Our starting design was an 87-residue minibinder, set against a DUF2969 domain-containing protein from Lactococcus.

This was the target sequence: MSKKKETEIQISDSKDGVILTVGKKKVAEIKNITDETTSEETFEVLVNGKYIKTMKNYPEALEEAIKTYNLAL

And this was the binder: MIKIIINLNGITQTAVIDEGKPETEENAEEIIKIIEELAEKKGNEEIKEAGEKFKEALEKYQRGELSPFDFALQQIVIIALIAKYLN

In silico complex, binder last:
Amino acid sequence: MSKKKETEIQISDSKDGVILTVGKKKVAEIKNITDETTSEETFEVLVNGKYIKTMKNYPEALEEAIKTYNLAL
Amino acid sequence: MIKIIINLNGITQTAVIDEGKPETEENAEEIIKIIEELAEKKGNEEIKEAGEKFKEALEKYQRGELSPFDFALQQIVIIALIAKYLN
């Protein structure tokens, strides 16, 4: 009973950006998207396979992914 | 408690979000030094802006305007950014 709710999230590289994994399940994904018209890079955040929002920089995308996953627990 | 394992660019780092008093205020100042040096070395405005945001978060935390959880989250975010761009 001394083992409290300890959630271990692994942040690692993927082909299209960064993934968050708990155990062997991908629970969130940050995709680096380049707009072919403007050449602007944005970061698409998915949590539990569901699109959440698009951010303009990696730190905000990562923060959003972690916060959204933590709220879903 | 949330334990974060960062595996980016072949770099492995572990950080913990603890709901208690943050023990890393001293580490926060070292983190700021590291991120500022990294931003200059890489010439990367996104890294620079992230450092400025982290400094603001630290100031808010010191004033009691940011929760320990939210500050620990900002520390994790900045450490992951450093790991991503260190090489």

All structures and binding effects here were computed, and none was measured.

The binder sat on the target in two ways. Its first strand paired with a target strand, making backbone hydrogen bonds to T7, I9 and I11. Its third helix laid L73, V77, L81 and K84 along a target helix, from Y58 to K67. Each trial began from the best design so far, which I'll call the baseline.

Trial 1 made two changes, L8I and F69V. Binder L8 lay against target I11, S12 and D13, while F69 only grazed target N70. Carrying both, the modelled complex appeared about as stable as the baseline, so neither was kept. I8 let go of target I11, V69 had no lasting partner, and binder I2 slipped off target N70, which suggested that those contacts contributed little.

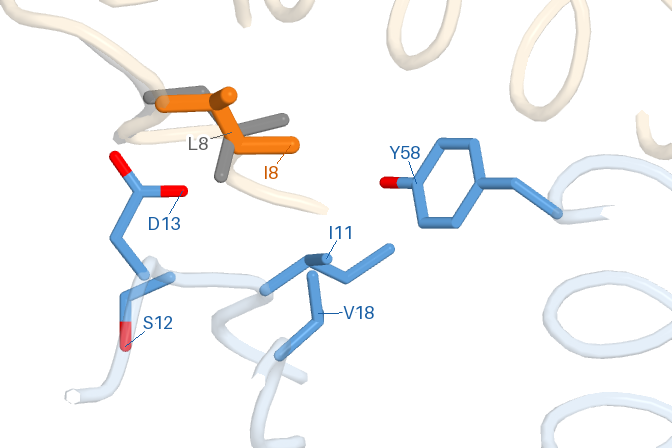
Here is L8I, with the old side chain gray, the new one orange, and target I11, S12, D13, V18 and Y58 blue. Each close-up shows one of several predicted models, with close polar atoms joined by dashes; some don't hold up in repeat predictions, and the text doesn't count them.

Trial 2 was I2F, early in the first strand, where isoleucine touched target I9 and N70. The prediction was that it might leave the binder about equally potent, and the baseline stood. The ring kept those neighbors and reached the target's T7 and L73 too, but the extra coverage apparently bought nothing.

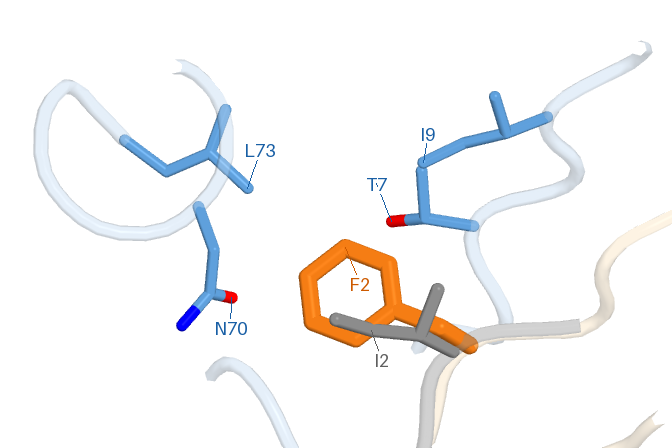
I2F is shown with target T7, I9, N70 and L73.

Trial 3 combined Q74K and V77F on the third helix. Q74 had hydrogen-bonded to target E63, and V77 had rested on target P59, L62 and E63. In the model, the pair seemed inconsequential for binding, and it was set aside. K74 found no steady partner despite its positive charge, and F77 touched target P59 and E63 but not L62. The hydrogen bond was probably dispensable.

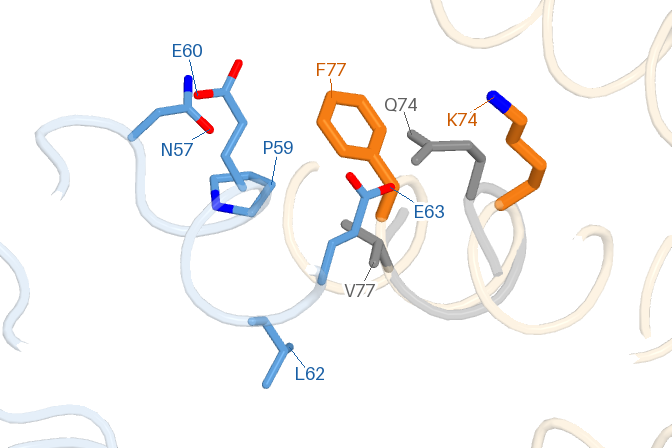
V77F and Q74K appear beside target N57, P59, E60, L62 and E63.

Trial 4 paired M1K with F69T. Binder M1 made backbone hydrogen bonds to target K5 and T7 and leaned on E6, while binder F69 brushed target N70. The expected effect was binding neither stronger nor weaker, so the baseline stayed. K1 lost the contact with target E6 but kept the backbone bonds, which need no particular side chain. T69 made no regular contact.

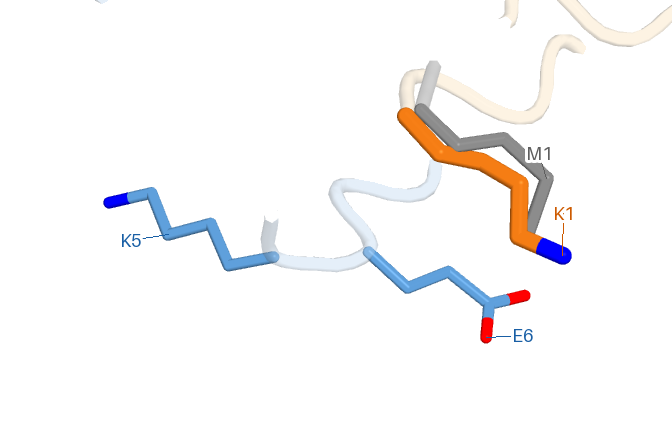
This is M1K, with target K5 and E6.

Trial 5 introduced I4W and V77W. Binder I4 sat against target I9 and I11, and V77 against target P59, L62 and E63. If both changes were made, the prediction ran, binding would probably be compromised, and they were dropped. The variant could not be placed reliably on the target. Tryptophan may have crowded the strand, the helix or both, but the blame could not be divided.

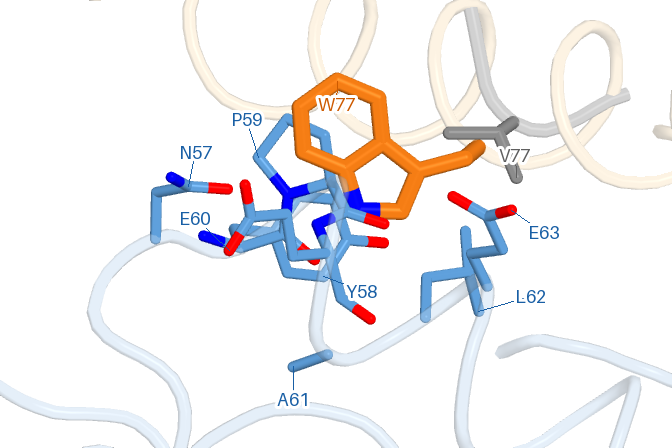
V77W is laid onto the baseline's pose, amid target N57, Y58, P59, E60, A61, L62 and E63.

Trial 6 reversed two charges on the binder's first helix with E25K and E29K. Neither glutamate had steady contact with the target. With the lysines, the predicted complex looked as stable as the baseline, which was retained. They made no contact either, and presumably lay too far away to matter.

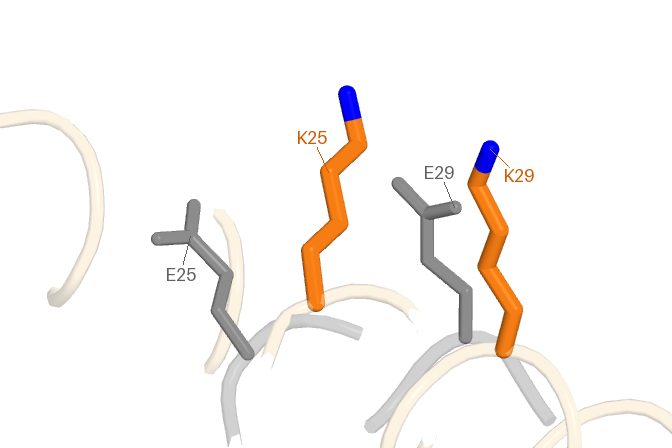
E25K and E29K are shown with no target residue near enough to draw.

Trial 7 made I2G and K3N. Binder I2 touched target I9 and N70, while K3 lay on target E8 and made backbone bonds to T7 and I9. These changes left the binder's computed potency much the same and were not kept. G2 merely skimmed target T7, and binder M1 lost its hold on target E6 and T7. N3 preserved its backbone bonds, however, which may have been enough.

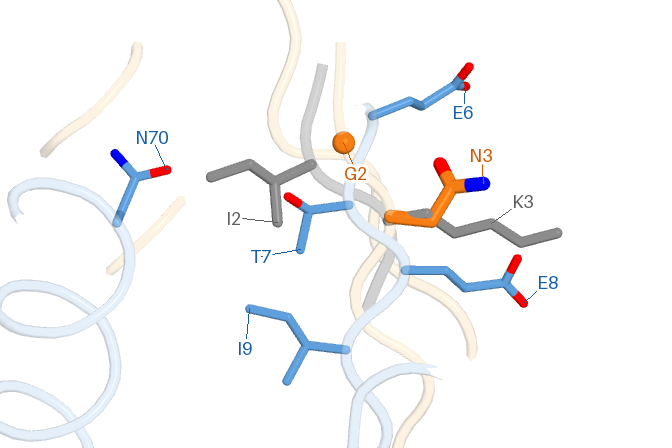
Here are K3N and I2G with target E6, T7, E8, I9 and N70.

Trial 8 joined I5M with L73S. Binder I5 touched target E8 and Q10 and paired by its backbone with I9 and I11; binder L73 nestled against target E63, I66 and K67. Together the changes seemed unfavorable to predicted binding and were discarded. No dependable pose emerged. A small, polar serine may have been a poor substitute for leucine's packing, though I5M could also have been responsible.

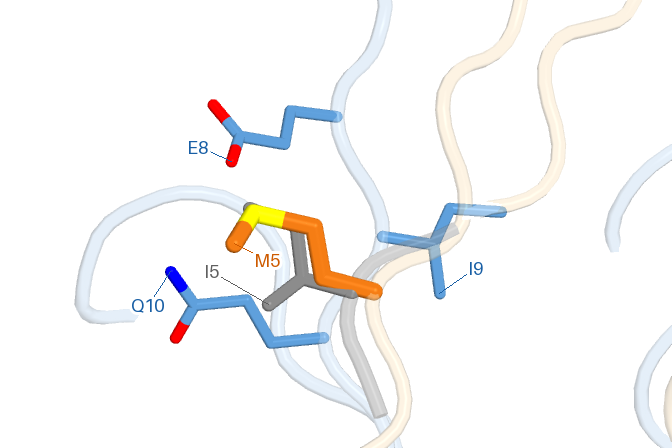
I5M is drawn with target E8, I9 and Q10.

Trial 9 tested I2L and N9H. Binder I2 met target I9 and N70, and N9, in the loop after the strand, had a backbone hydrogen bond with target D13. The likely effect on modelled binding was negligible, and the baseline held. L2 touched target T7 and I9, and H9 kept the bond to D13, so both seemed adequate substitutes.

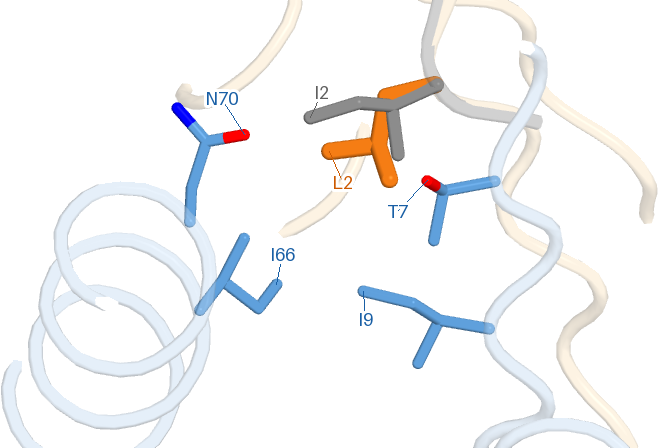
I2L appears with target T7, I9, I66 and N70.

Trial 10 was V77G alone, removing the side chain that rested on target P59, L62 and E63. If this change were made, binding was predicted to be greatly improved, and the variant became the baseline. G77 scarcely touched those residues, and binder Q74 lost its hydrogen bond to target E63. But binder A80 now met target Y58, and K84 formed a salt bridge with target E41. My inference is that losing the branched valine let the helix settle into a better position. Size alone was probably not the explanation, since phenylalanine had been tolerated here alongside Q74K.

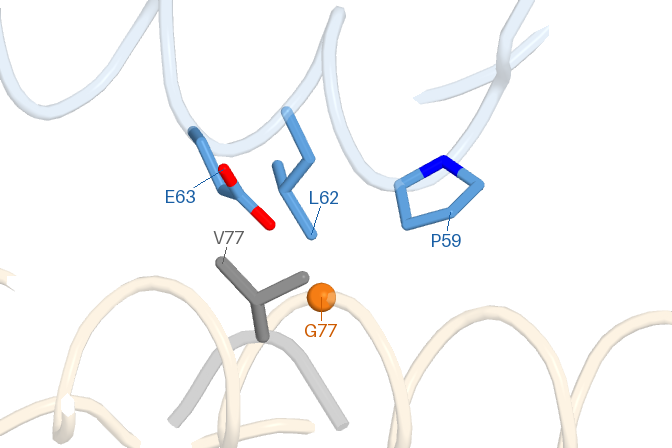
V77G faces target P59, L62 and E63.

Trial 11 made I5V and I6E in the first strand. Binder I5 lay across target E8 and Q10, and I6 lightly touched target I11. Carrying these, the computed complex appeared as stable as the new baseline, and they went no further. V5 lost target Q10 but kept its backbone bonds, E6 leaned on target I11, and binder I76 reached target L62. Again, intact strand pairing may have sufficed.

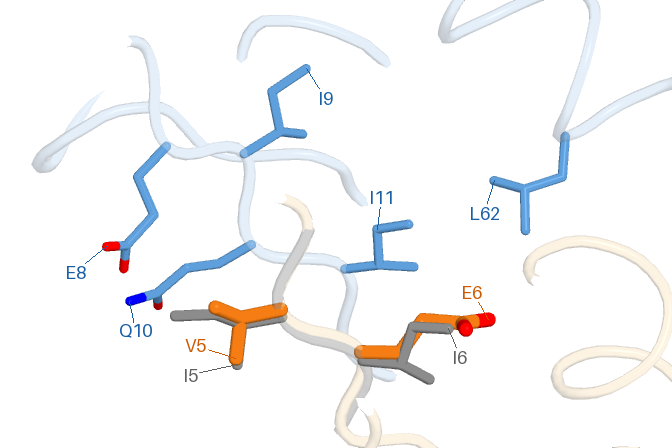
I5V and I6E are shown with target E8, I9, Q10, I11 and L62.

Trial 12 was L81K, at a third-helix leucine that covered target Y58 and P59. The model suggested it might render the binder far less potent, so leucine stayed. No trustworthy placement was found. Plausibly, a charged side chain suited the largely nonpolar tyrosine and proline rings poorly.

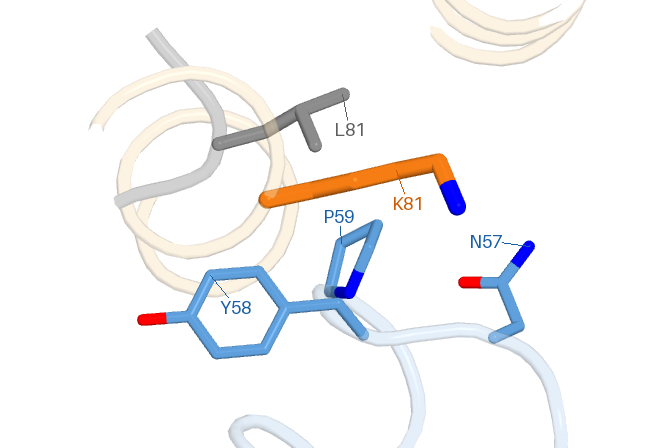
L81K is laid onto the baseline's pose, beside target N57, Y58 and P59.

Trial 13 combined M1S and I2M. Binder M1 had backbone bonds to target K5 and T7 and touched E6, while I2 met target I9 and N70. The pair seemed favorable to predicted binding and entered the baseline. S1 kept only the bond to target T7, and M2 had the same neighbors as isoleucine. The contacts did not explain the gain, and neither change could be credited alone.

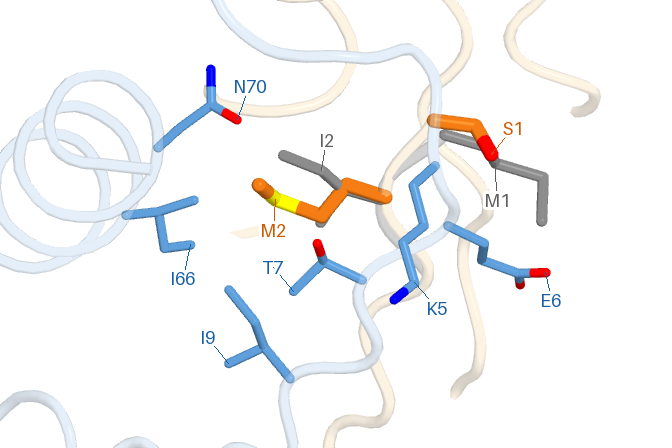
Here are I2M and M1S with target K5, E6, T7, I9, I66 and N70.

Trial 14 put L81K into this updated baseline, where the leucine still covered target Y58 and P59. The expected effect was much weaker binding, and the change was rejected. This time there was a pose to inspect: K81 had left target Y58 and hardly reached P59, and a salt bridge from binder K53 to target E60 was gone. New contacts from binder F69 and I76 evidently did not compensate, which supported the idea that this patch needed a nonpolar partner.

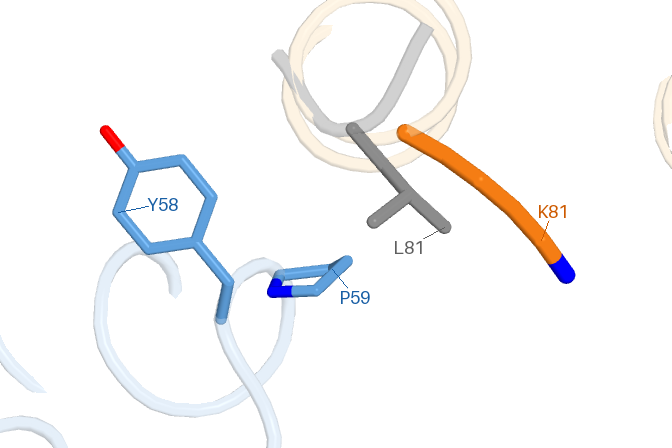
L81K is drawn with target Y58 and P59.

Trial 15 made A15I and I17L on the binder's second strand, where neither residue had a lasting target contact. With these changes, modelled binding would probably be improved, and both were carried forward. I15 still had no target partner, L17 just grazed target I66, and binder I76 came to rest on that same isoleucine. The pair may have adjusted the binder's own packing behind the third helix, though their separate roles were unknown.

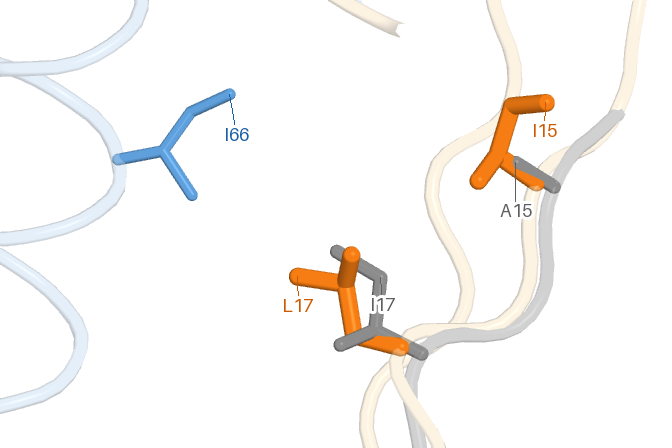
I17L and A15I appear with target I66.

Trial 16 was L73H, where the binder's leucine lay among target E63, I66 and K67. Carrying histidine, the predicted complex appeared less stable, and the baseline stood. H73 kept the same neighbors, but binder D70 now sat close to the similarly charged target E63. That repulsion, or a more polar ring against target I66, could have accounted for the loss.

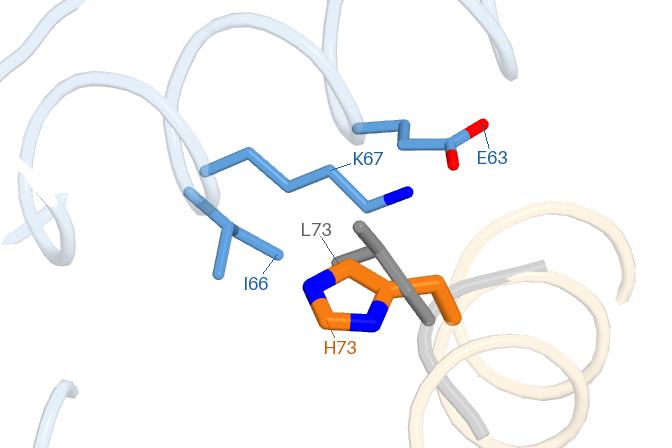
L73H is shown against target E63, I66 and K67.

Trial 17 paired N9R with L73Y. Binder N9 had its backbone bond with target D13, and L73 touched target E63, I66 and K67. By prediction, the pair might render the binder far less potent, and it was not adopted. R9 kept its bond and also leaned on target D13, and Y73 kept leucine's neighbors, but the salt bridge from binder K53 to target E60 disappeared. I suspect the bulky tyrosine, since every variant replacing binder L73 fared worse, but N9R could not be excluded.

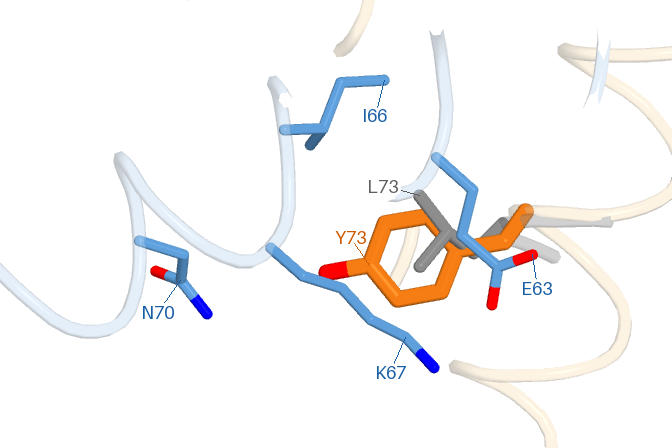
L73Y is drawn with target E63, I66, K67 and N70.

The best design, then, came from trial 15 and carried M1S, I2M, A15I, I17L and V77G. It was predicted to bind far better than the start, with a confidently modelled interface.

This was its sequence: SMKIIINLNGITQTIVLDEGKPETEENAEEIIKIIEELAEKKGNEEIKEAGEKFKEALEKYQRGELSPFDFALQQIGIIALIAKYLN

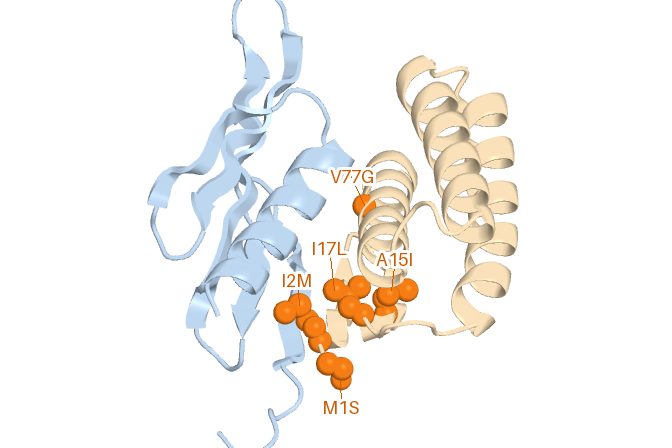
The whole final complex shows the target in pale blue and the binder in pale orange, with side chains that differ from the start as orange spheres.

So what did this target want? The predictions favored a binder strand paired through positions 3, 5 and 7 with target T7, I9 and I11, with a nonpolar I4 against the two isoleucines. Side chains along that strand were often exchangeable, although serine and methionine together did best at positions 1 and 2. On the second strand, isoleucine at 15 and leucine at 17 were favored as a pair.

On the binder's third helix, the predictions favored leucine at 73 against target I66, glycine at 77, and leucine at 81 against target P59. In that arrangement binder A80 and K84 met target Y58, and binder K84 and K53 formed salt bridges with target E41 and E60, though those binder residues were never varied. What the predictions advised against was lysine at 81, more polar or aromatic replacements at 73, and tryptophans at 4 and 77 together.